# Design review: a minibinder for a Lacticaseibacillus phage resistance protein

The target is a phage resistance protein from Lacticaseibacillus, possibly a single domain of it.

Target sequence: MPRKSRKMPYKKIIAIYCEGESEKAYFKMLKRKYHAANVHVHSPKLVITSVGLSGMSLLKKAFQKVQRLKSNEQAEEVYVVFDRDSLGPSEIADCRRFAMQHNMSIISQMSILKSGS

Starting binder sequence: SSESDRIRDLASRLQRLKERLREVAAELEAKDDPKSRETSDEILFLVLLMALMVARLNRLAEKGDEGAAEEILKMFNDEFKEVEKILEEIEAEQ

In silico complex, binder last:
């Protein structure tokens, strides 16, 4: 059966993956403030414990979620939000390397605290 | 329409500024000292805020709604002053 060629609408999204619910609420407020409908905000959790993910675990989850986007969606920009100051230098370097390798940006949780006051 | 074109041009200019800021943040992160890392973190947060603004402007360009586009720019006024300040400080260090 010949494959039917059809132009699909291409939805470019901005994906934000947060460590906790307060960060998620903050970015949802920003999404409303700026009327940015193409922004998707997530706070993934461990299935069994409902504990939020951070650091490398959060980065890896974000990458997995981006890879599983619908075929008509593309994450144009991916932001991953967690407390960098709680990580040692080796862990930070690993996170930076992983984020760079997969075209993701790490946002420091402290930056949110400084802007939110 | 000419309204749509003006808004799209604005969004494109802001997108290029955002991309330059991302490059600056990467350069500062590579220096790996506490001050440069702190500045890089601040810049990346601004990059995220600018991404939200550009996304909205592209939607407004489809409607040609220059009034709403001006309102969005006003909401980002403090962010633009911060961007200008950061870029001036970096240029002064060169």
């Amino acid at each position: 059966m010949p494959r039917k060629s059809r132009k699909m609408p291409y939805k470019k999204i901005i994906a934000i993956y947060c460590e906790g619910e307060s960060e998620k609420a903050y970015f949802k407020m920003l999404k409303r403030k700026y009327h940015a409908a193409n922004v998707h905000v997530h706070s993934p959790k461990l299935v069994i414990t409902s504990v939020g993910l951070s650091g490398m675990s959060l980065l890896k989850k974000a990458f997995q979620k981006v890879q599983r986007l619908k075929s008509n969606e593309q994450a144009e920009e991916v932001y991953v939000v967690f407390d960098r100051d709680s990580l040692g230098p080796s862990e930070i370097a690993d996170c930076r390397r992983f984020a760079m390798q997969h075209n993701m940006s790490i946002i420091s949780q402290m930056s949110i605290l400084k802007s939110g006051s | 329409s000419s309204e749509s074109d003006r808004i799209r041009d604005l969004a494109s200019r802001l997108q290029r500024l955002k991309e330059r800021l991302r490059e600056v943040a990467a350069e500062l992160e590579a220096k790996d000292d506490p001050k440069s890392r702190e500045t890089s973190d601040e810049i990346l947060f601004l990059v995220l805020l600018m991404a939200l603004m550009v996304a909205r402007l592209n939607r407004l360009a489809e409607k040609g709604d220059e009034g709403a586009a001006e309102e969005i720019l006003k909401m980002f006024n403090d962010e633009f002053k911060e961007v200008e300040k950061i870029l001036e400080e970096i240029e002064a260090e060169q």

Binding has not been measured, and every structure and outcome described here is a computational prediction.

1. Changing binder glutamate 42 to leucine, phenylalanine 45 to lysine and methionine 75 to leucine is expected to reduce affinity sharply, so the starting design stays. Phe45, on the binder's second helix, originally rests against target Tyr26, Phe27, Ser111, Ile112 and Ser115. Binder Met75 meets target Tyr34, while Glu42 hardly reaches the target. The variant has no reliable placement. A charged lysine may suit the largely nonpolar site of Phe45 poorly, though the substitutions are not tested separately.

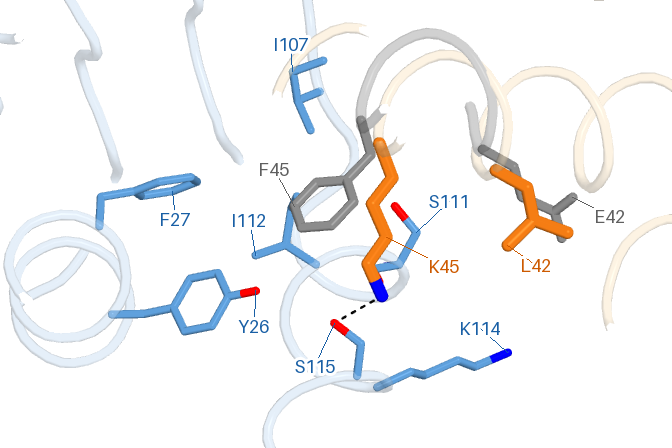
Phenylalanine 45 to lysine and glutamate 42 to leucine near target Tyr26, Phe27, Ile112 and Lys114, with old side chains gray, new ones orange and target residues blue. Dashes in these pictures mark polar contacts in a single prediction; the discussion ignores those that don't recur across predictions.

2. With binder phenylalanine 45 to serine and arginine 56 to glutamate, a large drop in affinity is expected, and neither is kept. Ser45 only grazes target Ser111, Ile112 and Ser115, giving up the contacts with Tyr26 and Phe27. Binder Arg56 lies against target His35, whereas Glu56 just brushes Ala36 and Asn38. Serine is probably too small to cover the surface that the ring occupies.

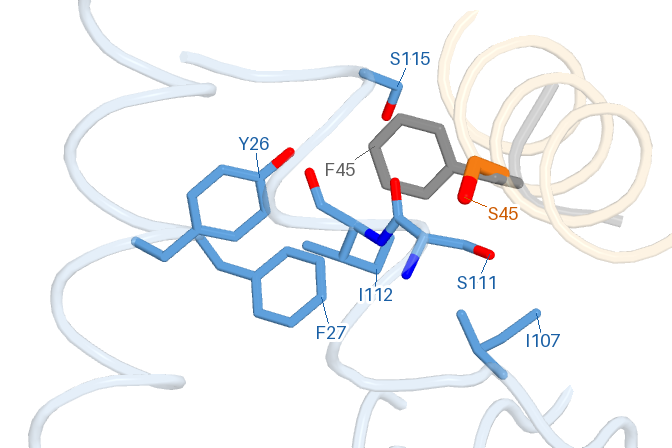
Phenylalanine 45 to serine beside target Tyr26, Phe27, Ser111 and Ile112.

3. Binder glutamate 29 to aspartate, glutamate 38 to aspartate and leucine 52 to lysine are together expected to reduce affinity greatly. In the starting design, which is retained, Glu29 forms salt bridges with target Arg84 and Arg96, Glu38 pairs with target Lys114, and Leu52 sits against target Leu30, Tyr34 and Val39. No dependable complex emerges for the variant. The shorter acids may fall short of their partners, and lysine brings charge to a hydrophobic patch.

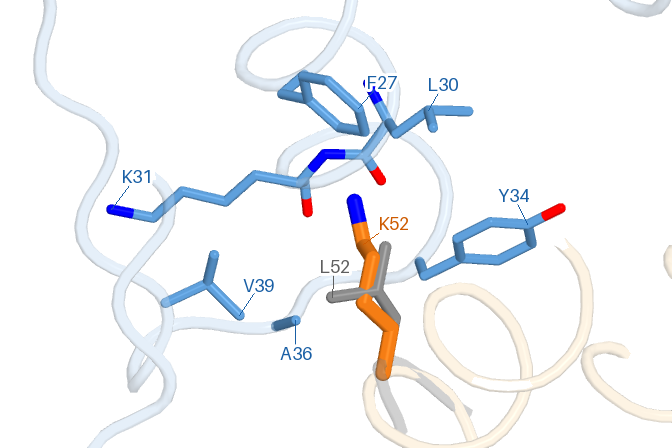
Leucine 52 to lysine near target Leu30, Tyr34 and Val39, with the variant superimposed on the earlier pose.

4. Replacing binder glutamate 42 with methionine and alanine 51 with asparagine is also expected to reduce affinity severely, and both are dropped. Glu42 only skims target Ser111 and Lys114, and Ala51 skims target Ile14, Glu77 and Tyr79. Such light contacts do not explain why the variant cannot be placed reliably, although there may be little room for a larger, polar group at 51.

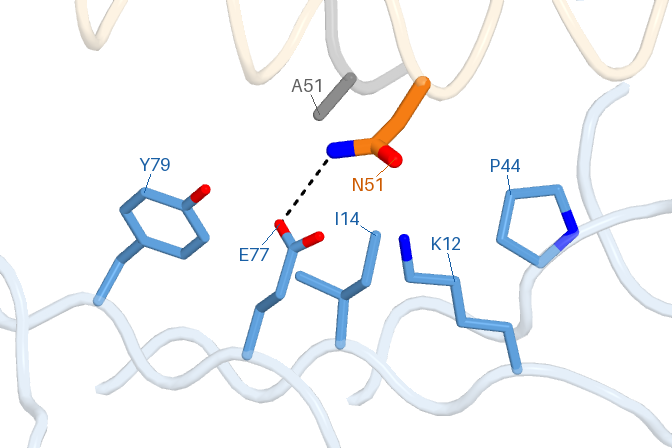
Alanine 51 to asparagine beside target Ile14, Glu77 and Tyr79.

5. Binder phenylalanine 45 to histidine, leucine 49 to lysine and alanine 55 to arginine are expected to enhance affinity, making this variant the best design so far. His45 keeps a ring against target Tyr26, Ser111 and Ile112 and adds hydrogen bonds to Tyr26 and the Ser111 backbone. Leu49 scarcely meets target Leu30, but Lys49 lies along both Leu30 and Tyr34. Where Ala55 makes only glancing contact, Arg55 hydrogen bonds to the backbone of target Lys12, Ala37 and Asn38, rests on Ile14 and Ala36, and forms a salt bridge with Glu76. Binder Leu52 also gains target Ile14. Longer reach and new polar bonds plausibly explain the gain, which belongs to the substitutions as a set.

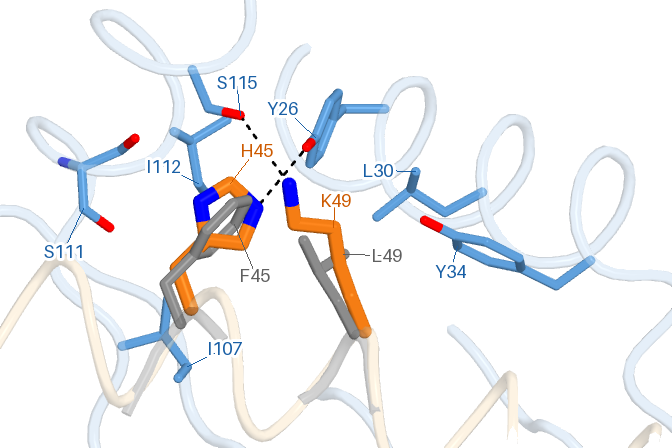
Phenylalanine 45 to histidine and leucine 49 to lysine among target Tyr26, Leu30, Tyr34, Ser111 and Ile112.

6. Affinity is expected to fall with binder histidine 45 to isoleucine and methionine 75 to tyrosine, so variant 5 stands. Ile45 cannot make the histidine's hydrogen bonds and leans on target Ile107 instead of Tyr26, Ser111 and Ile112. On the binder's third helix, Tyr75 loses the hold that Met75 has on target Lys33 and Tyr34. Either loss could account for the decline.

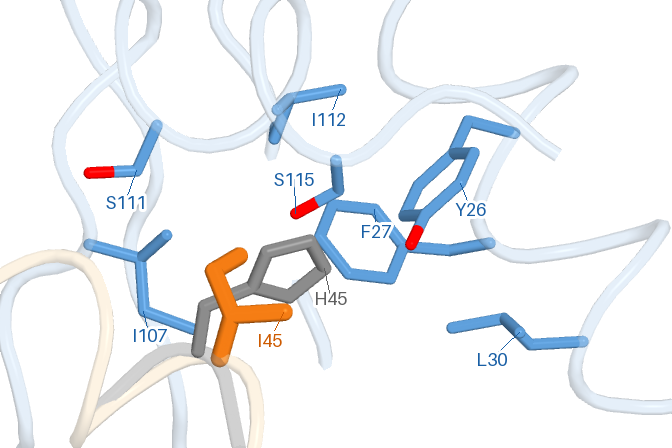
Histidine 45 to isoleucine near target Tyr26, Ile107, Ser111 and Ile112.

7. The combination of binder leucine 48 to phenylalanine, arginine 56 to isoleucine and glutamate 79 to glutamine is expected to reduce affinity substantially and is discarded. Phe48 meets the same target residues as Leu48: Ile16, Phe27, Tyr79 and Ile107. Ile56 leaves target Tyr34 and His35 for Pro44, and Gln79 loses a faint contact with target Lys33 and Tyr34. Binder Leu52 trades target Ile14 and Leu30 for Pro44, while binder Arg22 loses its hydrogen bond to target Tyr79. The bulkier ring may unsettle the surrounding fit, but position 56 could also contribute.

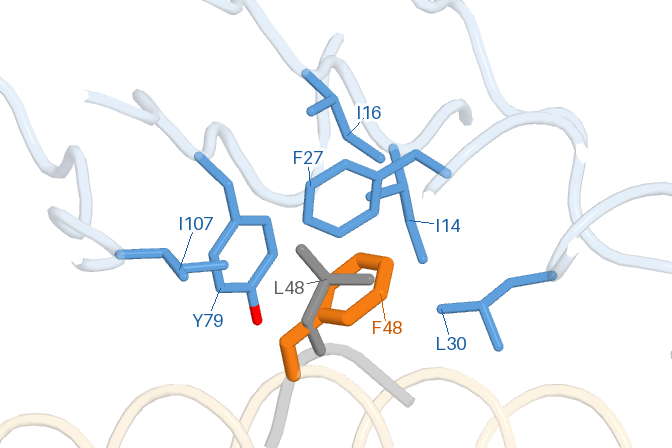
Leucine 48 to phenylalanine among target Ile16, Phe27, Tyr79 and Ile107.

8. Taking binder glutamate 29 to alanine, aspartate 41 to tyrosine and lysine 49 to arginine is expected to reduce affinity heavily, and variant 5 remains the best design so far. There, Glu29 and Asp41 both pair with target Arg84, Glu29 also pairs with Arg96, and Lys49 covers target Leu30 and Tyr34. The variant has no trustworthy pose. Removing both acids from this basic patch is a likelier cause than the conservative change at 49.

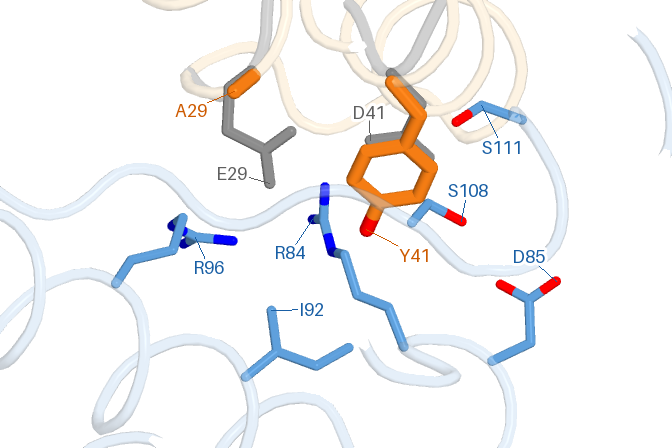
Aspartate 41 to tyrosine and glutamate 29 to alanine near target Arg84, Arg96 and Ser108, with the variant superimposed on the earlier pose.

9. Binder arginine 37 to tryptophan with arginine 55 to serine is expected to reduce affinity and is not adopted. Trp37 removes a positive charge close to target Arg84 but finds no stable contact of its own. Ser55 merely brushes target Ile14 and Asn38, losing the arginine's backbone hydrogen bonds and its salt bridge to Glu76. Binder Arg56 also slips off target Tyr34. The losses at 55 probably outweigh any relief of repulsion at 37.

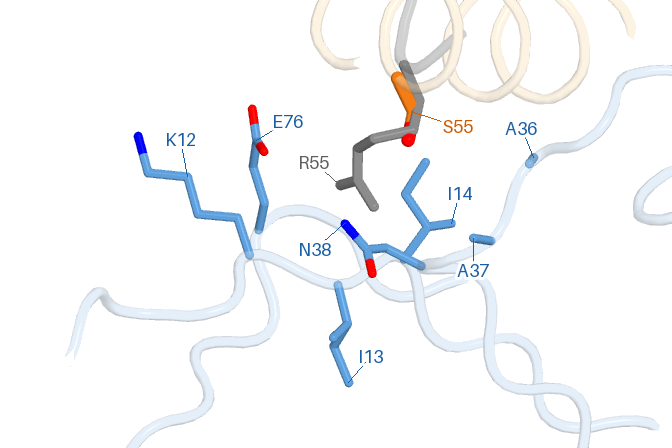
Arginine 55 to serine beside target Lys12, Ala37, Asn38 and Glu76.

10. Lower affinity is expected from binder glutamate 38 to lysine, leucine 48 to isoleucine and arginine 56 to histidine, so none carries forward. Lys38 puts a like charge beside target Lys114 in place of a salt bridge. Ile48 keeps target Phe27, Tyr79 and Ile107 but misses Ile16, while His56 preserves the contacts with Tyr34 and His35. Binder Leu44 gains target Ile107, but His45 no longer rests on target Ser111, nor Met75 on target Lys33. Repulsion and a less complete fit at 48 are both plausible costs.

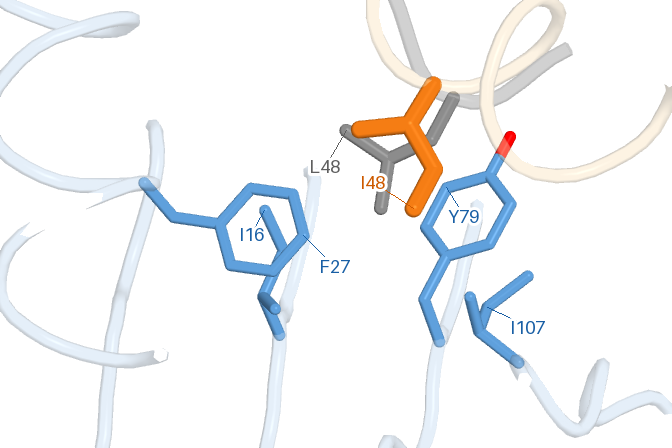
Leucine 48 to isoleucine among target Ile16, Phe27, Tyr79 and Ile107.

11. Binder leucine 44 to tryptophan and lysine 49 to tryptophan are expected to reduce affinity by a wide margin, leaving variant 5 in place. Leu44 only just reaches target Ile106 and Ile107, and Lys49 lies on target Leu30 and Tyr34. With both replaced, the binder's position is uncertain. The large, rigid rings may prevent the second helix from seating.

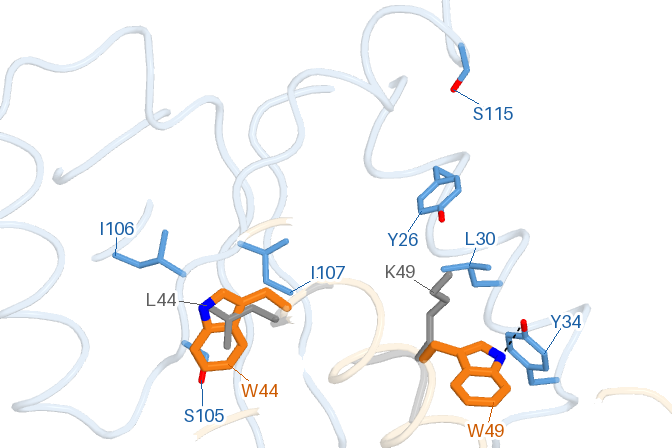
Lysine 49 to tryptophan and leucine 44 to tryptophan near target Leu30, Tyr34, Ile106 and Ile107.

12. A steep loss of affinity is expected for binder arginine 22 to isoleucine, leucine 52 to valine and methionine 75 to histidine, which are set aside. The binder adopts a different pose. Arg22, on its first helix, had paired with target Glu77 and hydrogen bonded to Tyr79 and Ser105, whereas Ile22 only grazes target Ser22. Val52 leaves the patch around target Leu30 and Tyr34 for Gln109 and Met110, and His75 leaves Lys33 and Tyr34 to brush Met110. Losing polar bonds and hydrophobic coverage together probably undermines the original arrangement.

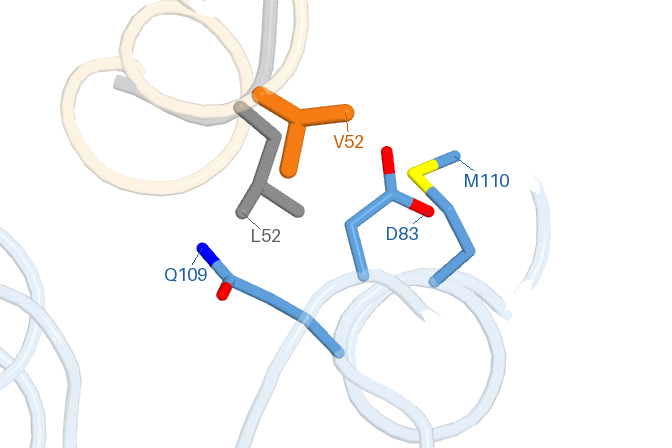
Leucine 52 to valine near target Gln109 and Met110, with the earlier binder superimposed on the variant's pose.

13. Binder arginine 22 to threonine, glutamate 29 to tryptophan and histidine 45 to leucine are expected to reduce affinity markedly, so variant 5 is kept. The pose changes here too. Thr22 has no lasting contact, Trp29 meets target Arg32 instead of Arg84 and Arg96, and Leu45 touches target Tyr26 and Gly116 without hydrogen bonding. The replaced side chains all make directional polar bonds, which likely help fix the binder's orientation.

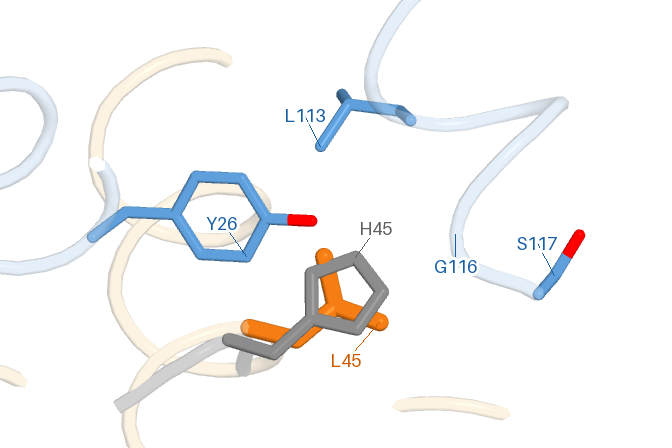
Histidine 45 to leucine near target Tyr26 and Gly116, with the earlier binder superimposed on the variant's pose.

14. Changing binder glutamine 15 to leucine, leucine 44 to phenylalanine and leucine 48 to arginine is expected to reduce affinity greatly, and all are rejected. Gln15 and Leu44 are peripheral, lightly touching target Glu77 and target Ile106 and Ile107, respectively. Leu48 sits among target Ile16, Phe27, Tyr79 and Ile107. The variant cannot be placed with confidence, perhaps because burying arginine there is costly, though bulk at 44 may also interfere.

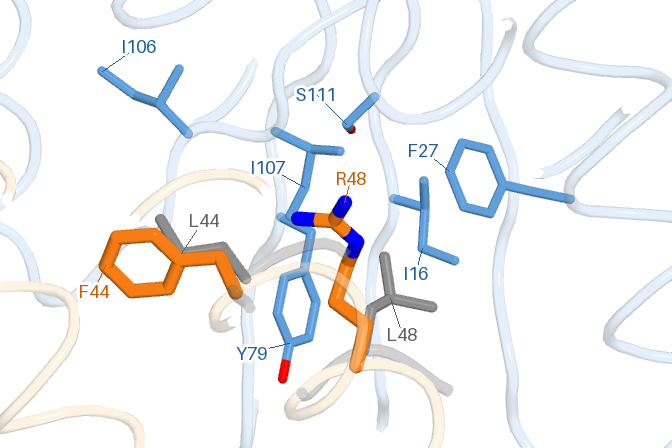
Leucine 48 to arginine and leucine 44 to phenylalanine near target Ile16, Phe27, Tyr79 and Ile107, with the variant superimposed on the earlier pose.

15. Binder arginine 8 to lysine and arginine 56 to glutamate are expected to enhance affinity, and this becomes the best design so far. Neither residue at position 8 holds a contact with the target. Glu56 rests on target Tyr34 and His35 as Arg56 did, and binder Ala51 now settles against target Tyr79. These contacts do not clearly explain the gain, though less positive charge may suit a target rich in lysine and arginine. Glu56 also appears in variant 2, which suggests that Ser45 is the main liability there, although the backgrounds differ.

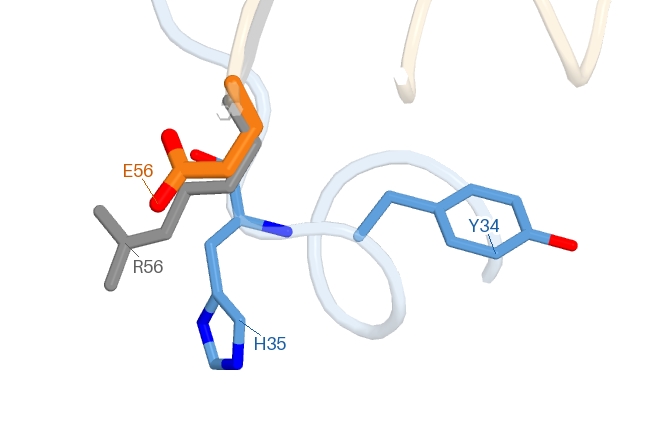
Arginine 56 to glutamate beside target Tyr34 and His35.

16. With binder leucine 48 to glutamate and leucine 52 to alanine, affinity is expected to fall far below that of variant 15, which is retained. Leu48 covers target Ile16, Phe27, Tyr79 and Ile107, and Leu52 covers Ile14, Leu30, Tyr34, Ala36 and Val39. The variant yields no reliable complex. Adding a charge at one position and cutting back the other probably dismantles the hydrophobic center of the interface.

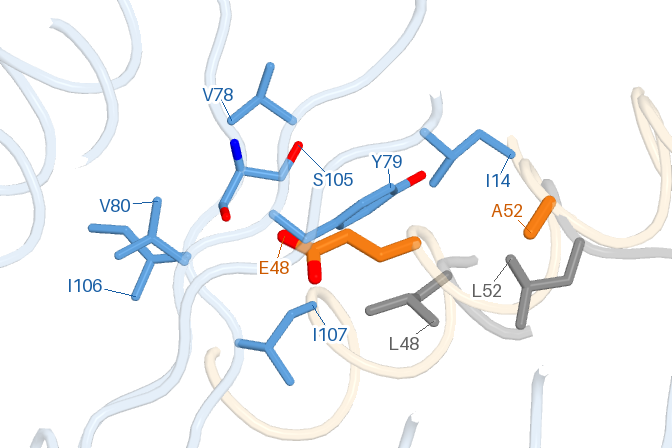
Leucine 52 to alanine and leucine 48 to glutamate near target Ile14, Tyr79 and Ile107, with the variant superimposed on the earlier pose.

Variant 15 is the best design overall, with a confidently modelled interface and much higher expected affinity than the starting design. It carries binder Lys8, His45, Lys49, Arg55 and Glu56.

Final binder sequence: SSESDRIKDLASRLQRLKERLREVAAELEAKDDPKSRETSDEILHLVLKMALMVRELNRLAEKGDEGAAEEILKMFNDEFKEVEKILEEIEAEQ

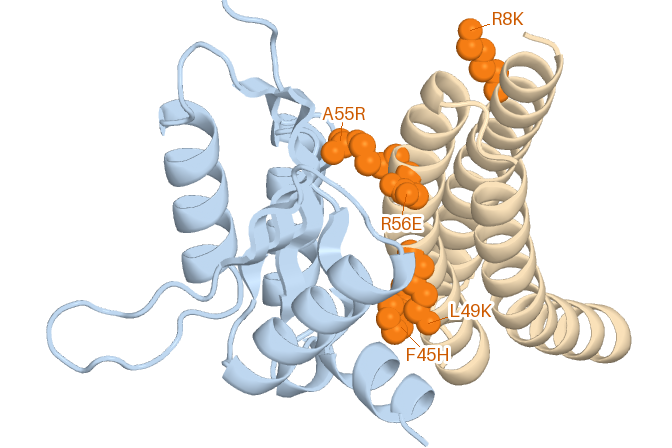
The final complex, with the target pale blue, the binder pale orange and side chains that differ from the starting design as orange spheres.

The predictions favor a binder whose second helix lays Leu48 and Leu52 on the hydrophobic surface formed by target Ile14, Ile16, Phe27, Leu30, Tyr34, Val39, Tyr79 and Ile107, with a small Ala51 alongside. At binder position 45 they favor a ring, particularly a histidine that can hydrogen bond to target Tyr26 and the Ser111 backbone. Binder Lys49, Met53, Glu56, Ile72 and Met75 gather around target Tyr34.

Around this center, the predictions favor complementary charges with enough reach. Binder Lys18 and Arg22 meet target Glu77, and binder Arg55 meets target Glu76 and nearby backbone. Binder Glu29 and Asp41 serve the patch at target Arg84 and Arg96, and binder Glu38 pairs with target Lys114. Binder Arg37 still sits near those target arginines, an unresolved repulsion.

Because every variant combines substitutions, the cautions are inferences. The predictions argue against charge or altered shape at binder positions 48 and 52, small or non-aromatic side chains at 45, large rings at 44 and 49, and shortening, removing or reversing the charged side chains that form the salt bridges.